# Antibody substitutions against the FDX-ACB domain of phenylalanine–tRNA ligase

The target is the FDX-ACB domain of the phenylalanine–tRNA ligase beta subunit from Mycobacterium bovis.

Target sequence: SPYPAVFQDVSLVVAADIPAQAVADAVRAGAGDLLEDIALFDVFTGPQIGEHRKSLTFALRFRAPDRTLTEDDASAARDAAVQSAAERVGAVLR

The binder is an antibody Fv with a heavy chain (HC) and a light chain (LC).

Starting sequences: VH: QVQLVQSGAEVKKPGASVKVSCKAFGYTFTYYLIHWVRQAPGQGLEWVGWISPEYGLTNYAQKFQGRVTMTRDTSISTAYMELSRLRSDDTAVYYCARLLLGLGSKAIWGQGTMVTVSS VL: DIQMTQSPSSVSASVGDRVTIACRASESISNKLNWYQQRPGKAPQLLIYAASNLESGVPSRFSGSGSGTDFTLTINSLQPEDFATYYCQQGYDYPLTFGGGTKLEIK

Predicted complex (target, then binder):
């Protein structure tokens, strides 16, 4: 696609035993066709996250094949991704 | 059309275990957590935990950790909750539910399963 | 754990009355507050999600408001079918927790 990408990060807290790939799969399923790429770039544990939990931070790249996306377009796809992760693997947004 | 159907009422002695089933109809079972929530007679609602049917992963309220086990059989779209070492204060209606998280989904509750623990 | 305090615990009202039920969270939960109605012998049913959004099929006489820690369910012009118990529930963090309930009885 010749149209520019829109980038957003999202941090999700999950139970420590939830595989990162399961979270990524849920994010992709919710974000839909606008999501071009997803990459995990940070994993954090610590008292502020809580026992037996971890924070996963994903970089999301959105692109449409036929137009320039607005920030609102990307934010809607990101919100759908967050909702899918919450519904499928119990993620909470942080 | 979308519904959760639970197994029938159970009467148990203290120290026993109970296993309640929850069969999903009308939607893709693996796409949504199944939550379990209980309600003692005349009391409010208490979250027990959830299972991810896709992965079999679970998250239990700390109060139930060590006594509750949630499983599922995706071939028959059925989730299970087993509670062991029953006490009289475990007497409650146990609901399975798909709890609302937005985006066109509906919160769906099973009809409830009464579990009575009497000594 | 996030504690949800609901008030009043019961209220008597007449058909046609306006009723307000309050729910307070022990810490900010943003707008992640749901309201349920439970008729005797039945499972809870969702009325309002994310503080103020009516679930499909819920009459417009129901409304929700609030954010942060203080939330309100309002029922305008009570109907006979509205006499039930109402629960708030936070969806902000695990464990999920519910208010103690408000029983709405006919006067």
């Amino acid at each position: 696609s010749p149209y520019p990408a829109v980038f957003q990060d999202v941090s999700l807290v999950v139970a420590a035993d939830i595989p990162a790939q399961a979270v990524a799969d849920a994010v992709r399923a919710g974000a839909g066709d606008l999501l071009e790429d997803i990459a995990l770039f940070d994993v954090f544990t610590g008292p502020q996250i809580g026992e037996h939990r971890k924070s996963l931070t994903f970089a999301l790249r959105f692109r449409a094949p036929d137009r320039t996306l607005t920030e609102d377009d990307a934010s809607a796809a990101r919100d759908a991704a967050v909702q899918s992760a919450a519904e499928r693997v119990g993620a909470v947004l942080r | 059309q979308v519904q959760l159907v639970q197994s029938g009422a159970e009467v148990k002695k203290p120290g026993a275990s109970v296993k309640v089933s929850c069969k999903a109809f009308g939607y893709t079972f693996t796409y949504y957590l199944i939550h379990w929530v209980r309600q003692a007679p005349g009391q409010g609602l208490e979250w027990v935990g959830w299972i991810s049917p896709e992965y079999g992963l679970t998250n239990y309220a700390q109060k139930f950790q060590g006594r509750v086990t949630m499983t599922r059989d995706t071939s028959i779209s059925t989730a299970y909750m087993e509670l062991s070492r029953l006490r009289s204060d475990d007497t409650a209606v146990y609901y399975c539910a798909r709890l609302l998280l937005g985006l066109g989904s509906k919160a769906i509750w099973g009809q409830g399963t009464m579990v009575t623990v009497s000594s | 754990d996030i504690q949800m305090t609901q008030s009043p615990s019961s209220v008597s009202a007449s058909v046609g009355d306006r009723v307000t039920i309050a729910c307070r969270a022990s810490e900010s939960i943003s707008n992640k507050l749901n309201w349920y109605q439970q008729r005797p012998g039945k499972a809870p049913q969702l009325l309002i999600y994310a503080a103020s959004n009516l679930e499909s099929g819920v009459p417009s006489r129901f409304s929700g408001s609030g954010s942060g820690t203080d939330f309100t369910l309002t029922i305008n012009s009570l109907q006979p079918e509205d006499f039930a118990t109402y629960y708030c529930q936070q969806g902000y963090d695990y464990p999920l927790t519910f208010g103690g309930g408000t029983k709405l009885e006919i006067k």

The site centres on a target helix carrying Gln83, Ala86, Glu87, Arg88 and Val89. Beside it lie a nonpolar patch around Ile18 and Ala22, a loop bearing Gly90, Val92 and Arg94, and Arg53 on a strand.

Binder residues are always labelled HC or LC; unlabelled residues belong to the target. Numbering runs sequentially along each chain. Every structure and binding effect here is computed, and however reasonable it looks, none has been measured. Each trial modifies the incumbent, the best design so far, and is compared with it.

## Trial 1: HC L57M, HC L103E, LC D93Y

With HC L57M, HC L103E and LC D93Y, the design ranks far worse. In the incumbent, HC Leu57 rests against Ile18, HC Leu103 meets Gln83, and LC Asp93 forms salt bridges with Arg53 and Arg94. The variant cannot be placed reliably. Removing the charge that pairs with both arginines is a plausible cause, though not an isolated one.

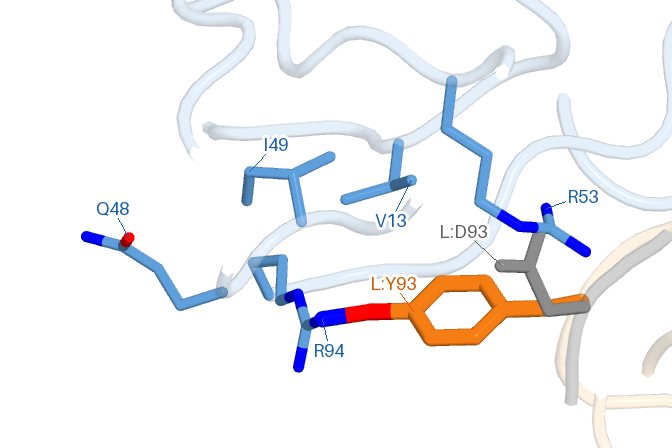
LC D93Y near Arg53 and Arg94, with the old binder overlaid on the new pose, the old side chain gray, the new orange and target residues blue. Each close-up shows one of several predicted models, with close polar atoms joined by dashes; the text follows the consensus of the predictions, so the two can differ.

## Trial 2: HC L33S, HC A107P

HC L33S with HC A107P makes the modelled interaction much weaker. HC Leu33 shares a backbone hydrogen bond with Glu87 and lies against Arg88 and Val89, while HC Ala107 has no lasting contact. No dependable pose emerges afterwards. Serine may sacrifice nonpolar packing, or proline may distort the third HC binding loop.

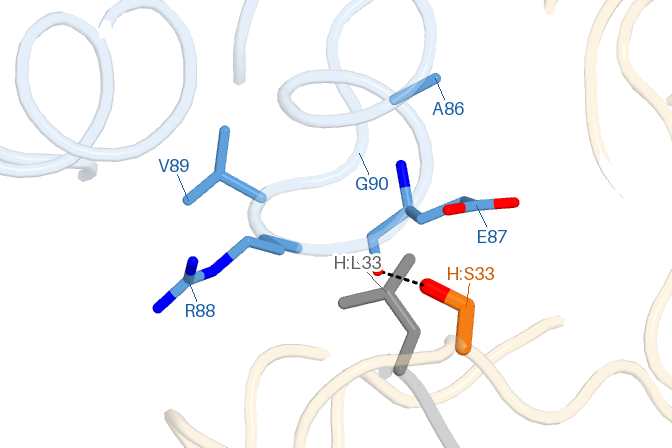
HC L33S beside Glu87, Arg88 and Val89.

## Trial 3: HC Y31V, HC G102T, LC Y92D

Combining HC Y31V, HC G102T and LC Y92D leaves the ranking about the same, so the incumbent stays. HC Val31 still meets Arg88, suggesting that an aromatic ring is unnecessary there. HC Thr102 adds a hydrogen bond to Gln83, HC Ser52 loses its bond to the Arg88 backbone, and LC position 92 remains peripheral.

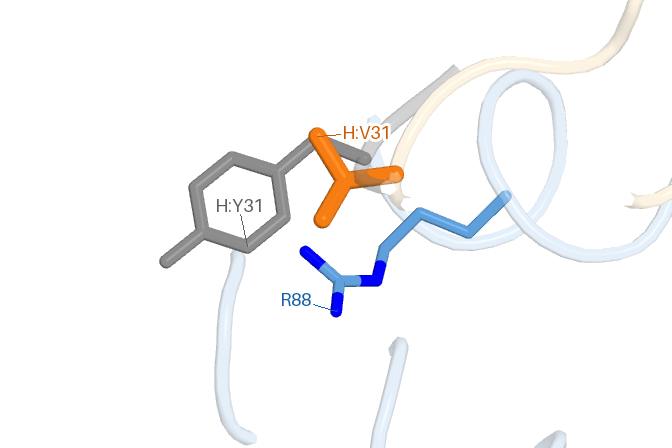
HC Y31V beside Arg88.

## Trial 4: HC S52Y, HC L101V, HC A107P

The variant carrying HC S52Y, HC L101V and HC A107P ranks far worse. It also docks differently: HC position 52 moves from Arg88 to Pro4 and Ala5, and HC position 101 from Ala86 to Asp72 and Ser75. HC Pro107 makes no stable contact but now features in two large losses, which suggests an effect on loop shape.

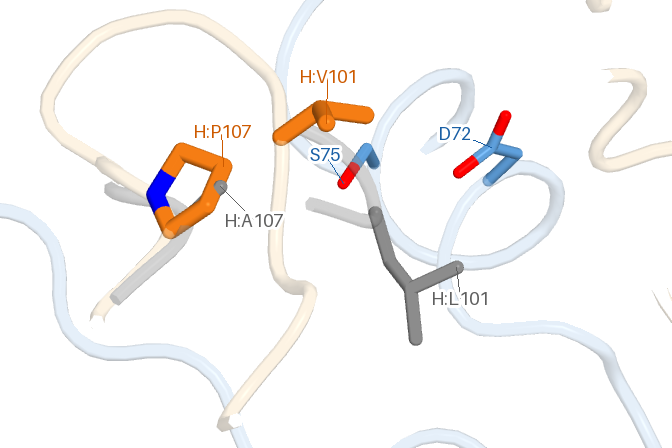
HC L101V and HC A107P with Asp72 and Ser75, the old binder overlaid on the new pose.

## Trial 5: HC L101V

On its own, HC L101V ranks better and becomes the incumbent. Leucine presses against Ala86, whereas the shorter valine only grazes Gln83 and Ala86, so the contacts do not explain the gain. This substitution alone evidently cannot account for trial 4.

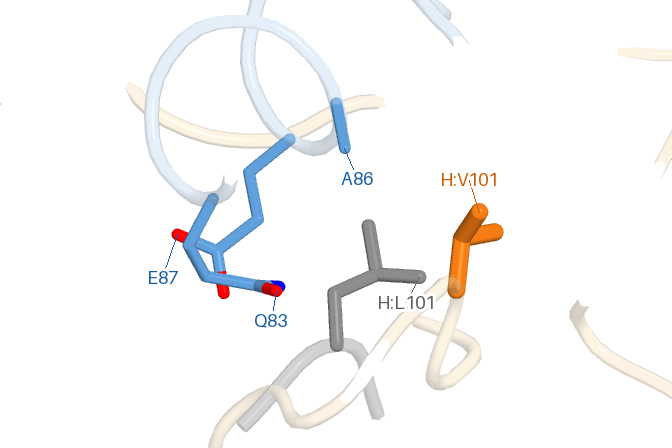
HC L101V near Gln83, Ala86 and Glu87.

## Trial 6: HC L103A, LC Y94L

The modelled interaction gets far weaker with HC L103A and LC Y94L. Beforehand, HC Leu103 merely brushes Gln83, while LC Tyr94 covers Gly90 and Val92. The new pose is too uncertain to read. Losing the tyrosine seems the likelier cause, since a flat ring suits the backbone exposed at a glycine.

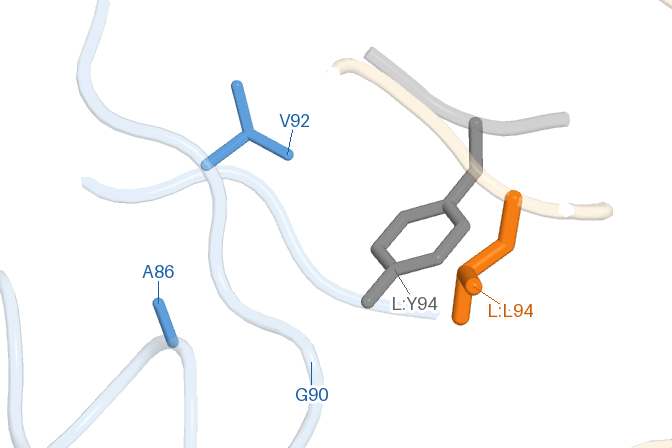
LC Y94L near Ala86, Gly90 and Val92.

## Trial 7: HC Y31E, HC L57W, LC Y94S

Together, HC Y31E, HC L57W and LC Y94S rank far worse. HC Glu31 gains a salt bridge to Arg88, and HC Trp57 reaches beyond Ile18 and Pro19 to Ala22 and Val89. However, LC Ser94 leaves Gly90 and Val92, HC Trp50 loses Gly90, and LC Asp93 loses its bridge to Arg94. Suspicion again falls on removing the LC tyrosine, although the bulky tryptophan could contribute.

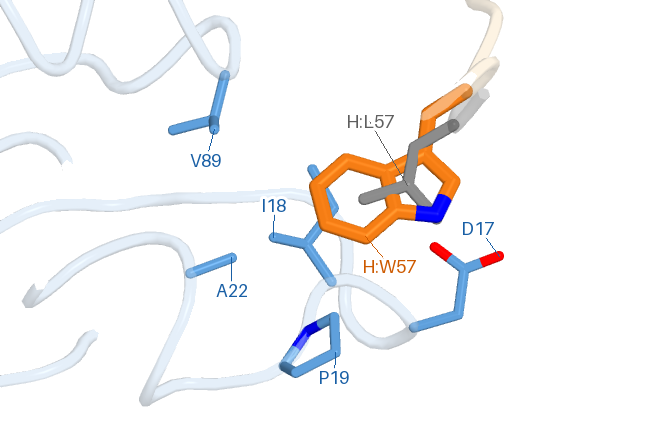
HC L57W near Ile18, Pro19, Ala22 and Val89.

## Trial 8: HC Y31D, HC L57V, HC V101T

HC Y31D, HC L57V and HC V101T make the modelled interaction slightly stronger, and all three carry forward. HC Asp31 keeps the Arg88 packing and adds a salt bridge. HC Val57 retains Ile18 while exchanging Pro19 for Asp17, and HC Thr101 settles against Ala86 and Glu87. Charge pairing may help, perhaps partly offset by HC Ser52 losing its hydrogen bond.

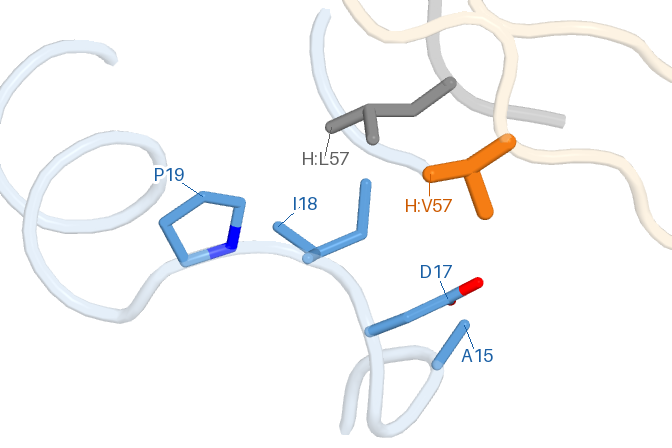
HC L57V near Asp17, Ile18 and Pro19.

## Trial 9: HC S52N, HC G104K, LC Y92R

The ranking hardly moves with HC S52N, HC G104K and LC Y92R, and none is kept. Unlike serine in the incumbent, HC Asn52 reaches Ile18 and bonds to the Arg88 backbone. LC Arg92 gains a hydrogen bond to the backbone of target Leu93, while HC Lys104 only skims the helix. HC Leu99 and HC Leu103 lose their packing, so gains and losses may cancel.

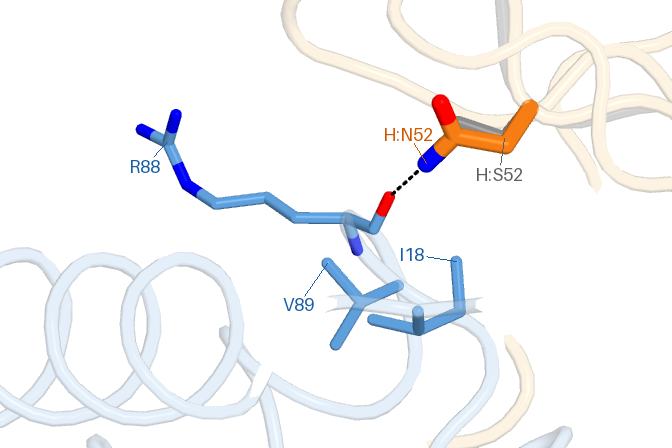
HC S52N near Ile18, Arg88 and Val89.

## Trial 10: HC G102A

HC G102A ranks worse. The glycine has no persistent contact, whereas alanine meets Gln83 and bonds through its backbone to Glu87. Its neighbours gain backbone bonds to Gln83, but HC Leu99 no longer packs against Glu87, nor HC Leu103 against Gln83. The loop may be rearranging unfavourably. Threonine is tolerated here within trial 3, so glycine does not appear essential.

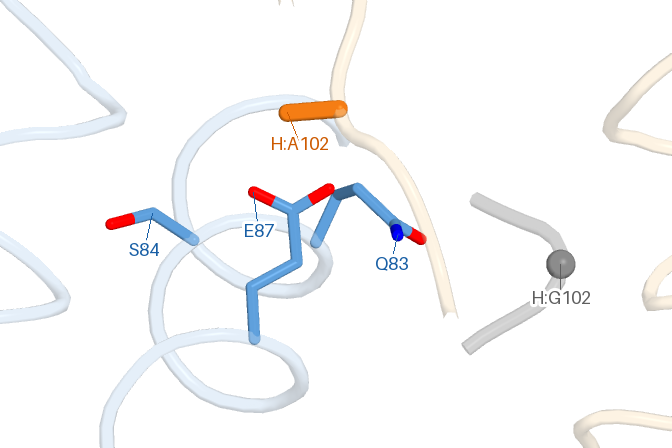
HC G102A near Gln83, Ser84 and Glu87, the old binder overlaid on the new pose.

## Trial 11: HC Y32S, HC S52Q

With HC Y32S and HC S52Q, the modelled interaction gets stronger, giving a new incumbent. Where serine only grazes Arg88, HC Gln52 bonds to its backbone and lies against Ile18. HC Ser32 gives up the tyrosine's close contact with Glu87, and HC Leu33 extends to Gly90. Glutamine's reach plausibly helps, but either substitution could be responsible.

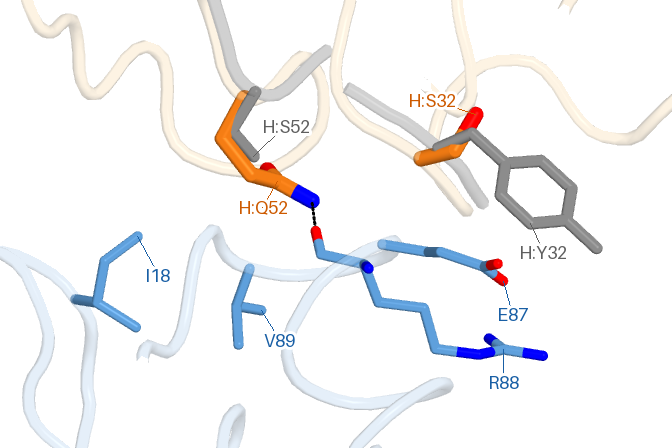
HC S52Q and HC Y32S near Ile18, Glu87, Arg88 and Val89.

## Trial 12: HC Q52Y, HC T101V

HC Q52Y plus HC T101V ranks level with the incumbent, which stays. HC Tyr52 keeps Ile18 and trades the hydrogen bond for contact with Val89. HC Val101 shifts from Ala86 and Glu87 to Gln83. Nonpolar packing may compensate for the missing bond, and this tolerance of tyrosine adds to the suspicion of proline in trial 4.

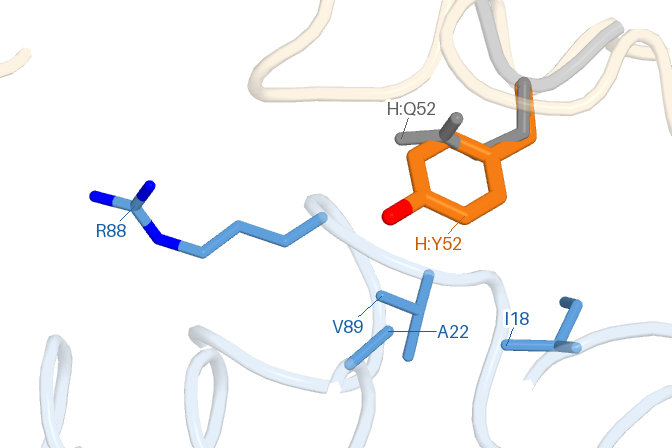
HC Q52Y near Ile18, Ala22, Arg88 and Val89.

## Trial 13: HC L100G

HC L100G leaves the modelled interaction essentially unchanged and is not retained. The leucine has no consistent contact, and glycine only brushes Glu87. Although nearby contacts adjust, this side chain appears to contribute little.

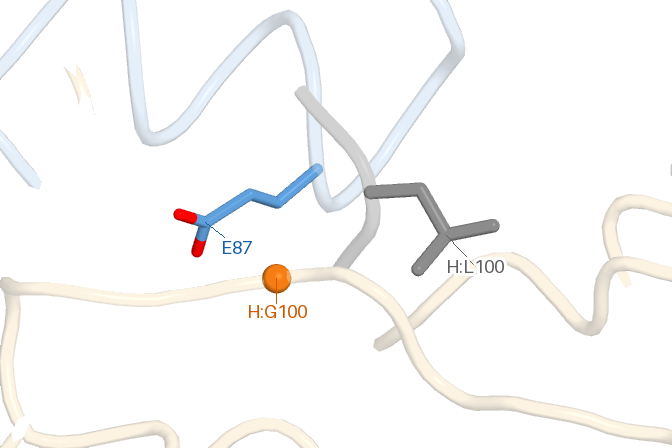
HC L100G near Glu87, the old binder overlaid on the new pose.

## Trial 14: HC L99P, HC T101L, LC S30I

After HC L99P, HC T101L and LC S30I, the design ranks about the same, and the incumbent holds. HC Pro99 preserves contact with Glu87, HC Leu101 keeps Ala86 while swapping Glu87 for Gly90, and LC position 30 stays out of the interface. Leucine's disadvantage in trial 5 may therefore depend on its neighbours.

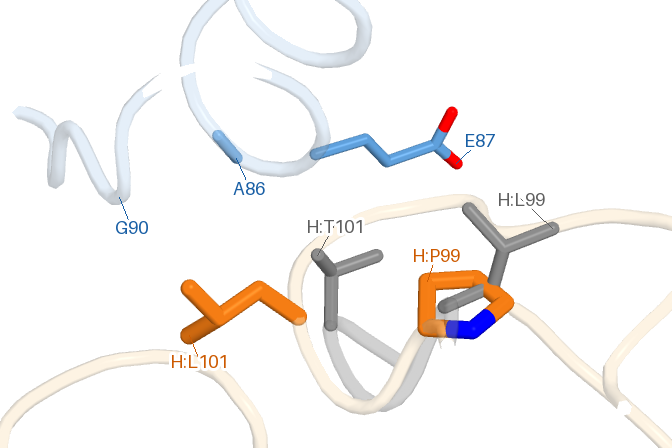
HC T101L and HC L99P near Ala86, Glu87 and Gly90.

## Trial 15: HC G104K, LC Y92R

Pairing HC G104K with LC Y92R weakens the modelled interaction. HC position 104 loses its faint contact with Gln83, LC position 92 still grazes Val92 but no longer Arg94, and HC Leu33 loses Gly90. Extra positive charge may suit this arginine-rich site poorly. HC S52N could have masked that cost in trial 9, though the backgrounds differ.

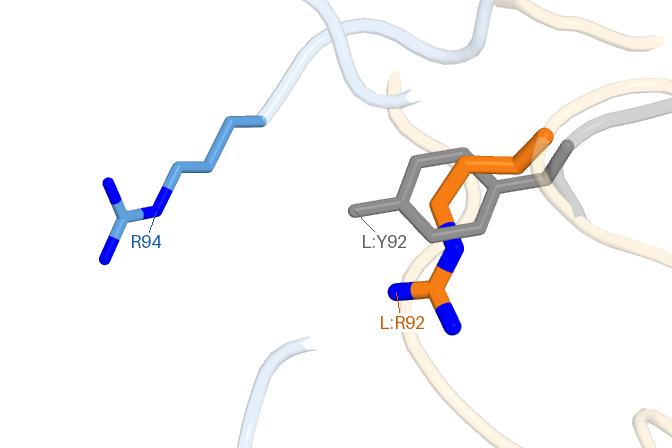
LC Y92R near Arg94.

## The resulting design

The best design comes from trial 11 and ranks far better than the start, with a confidently predicted interface. It carries HC Y31D, HC Y32S, HC S52Q, HC L57V and HC L101T, with the LC unchanged.

Final sequences: VH: QVQLVQSGAEVKKPGASVKVSCKAFGYTFTDSLIHWVRQAPGQGLEWVGWIQPEYGVTNYAQKFQGRVTMTRDTSISTAYMELSRLRSDDTAVYYCARLLTGLGSKAIWGQGTMVTVSS VL: DIQMTQSPSSVSASVGDRVTIACRASESISNKLNWYQQRPGKAPQLLIYAASNLESGVPSRFSGSGSGTDFTLTINSLQPEDFATYYCQQGYDYPLTFGGGTKLEIK

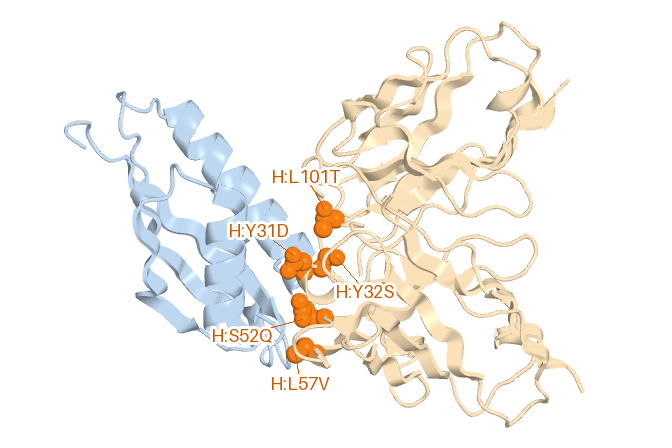
The final complex, with the target pale blue, the binder pale orange and side chains that differ from the start as orange spheres.

## What this target wants from a binder

Along the helix, the predictions favor leucine at HC 33, bonding through its backbone to Glu87 and covering Arg88 to Gly90, and aspartate at HC 31 opposite Arg88. HC 99, 101 and 103 add packing, with compact valine or threonine suiting HC 101. Towards Ile18, they favor a side chain with reach at HC 52, such as glutamine or tyrosine, alongside HC Tyr55 and a modest nonpolar residue at HC 57. On the LC, they favor an acid at 93 for Arg53 and tyrosine at 94 for Val92.

The predictions disfavor alanine at HC 102. On the less direct evidence of combined substitutions, they also argue against proline at HC 107, positive charges added together at HC 104 and LC 92, and replacing HC Leu33, HC Leu103, LC Asp93 or LC Tyr94.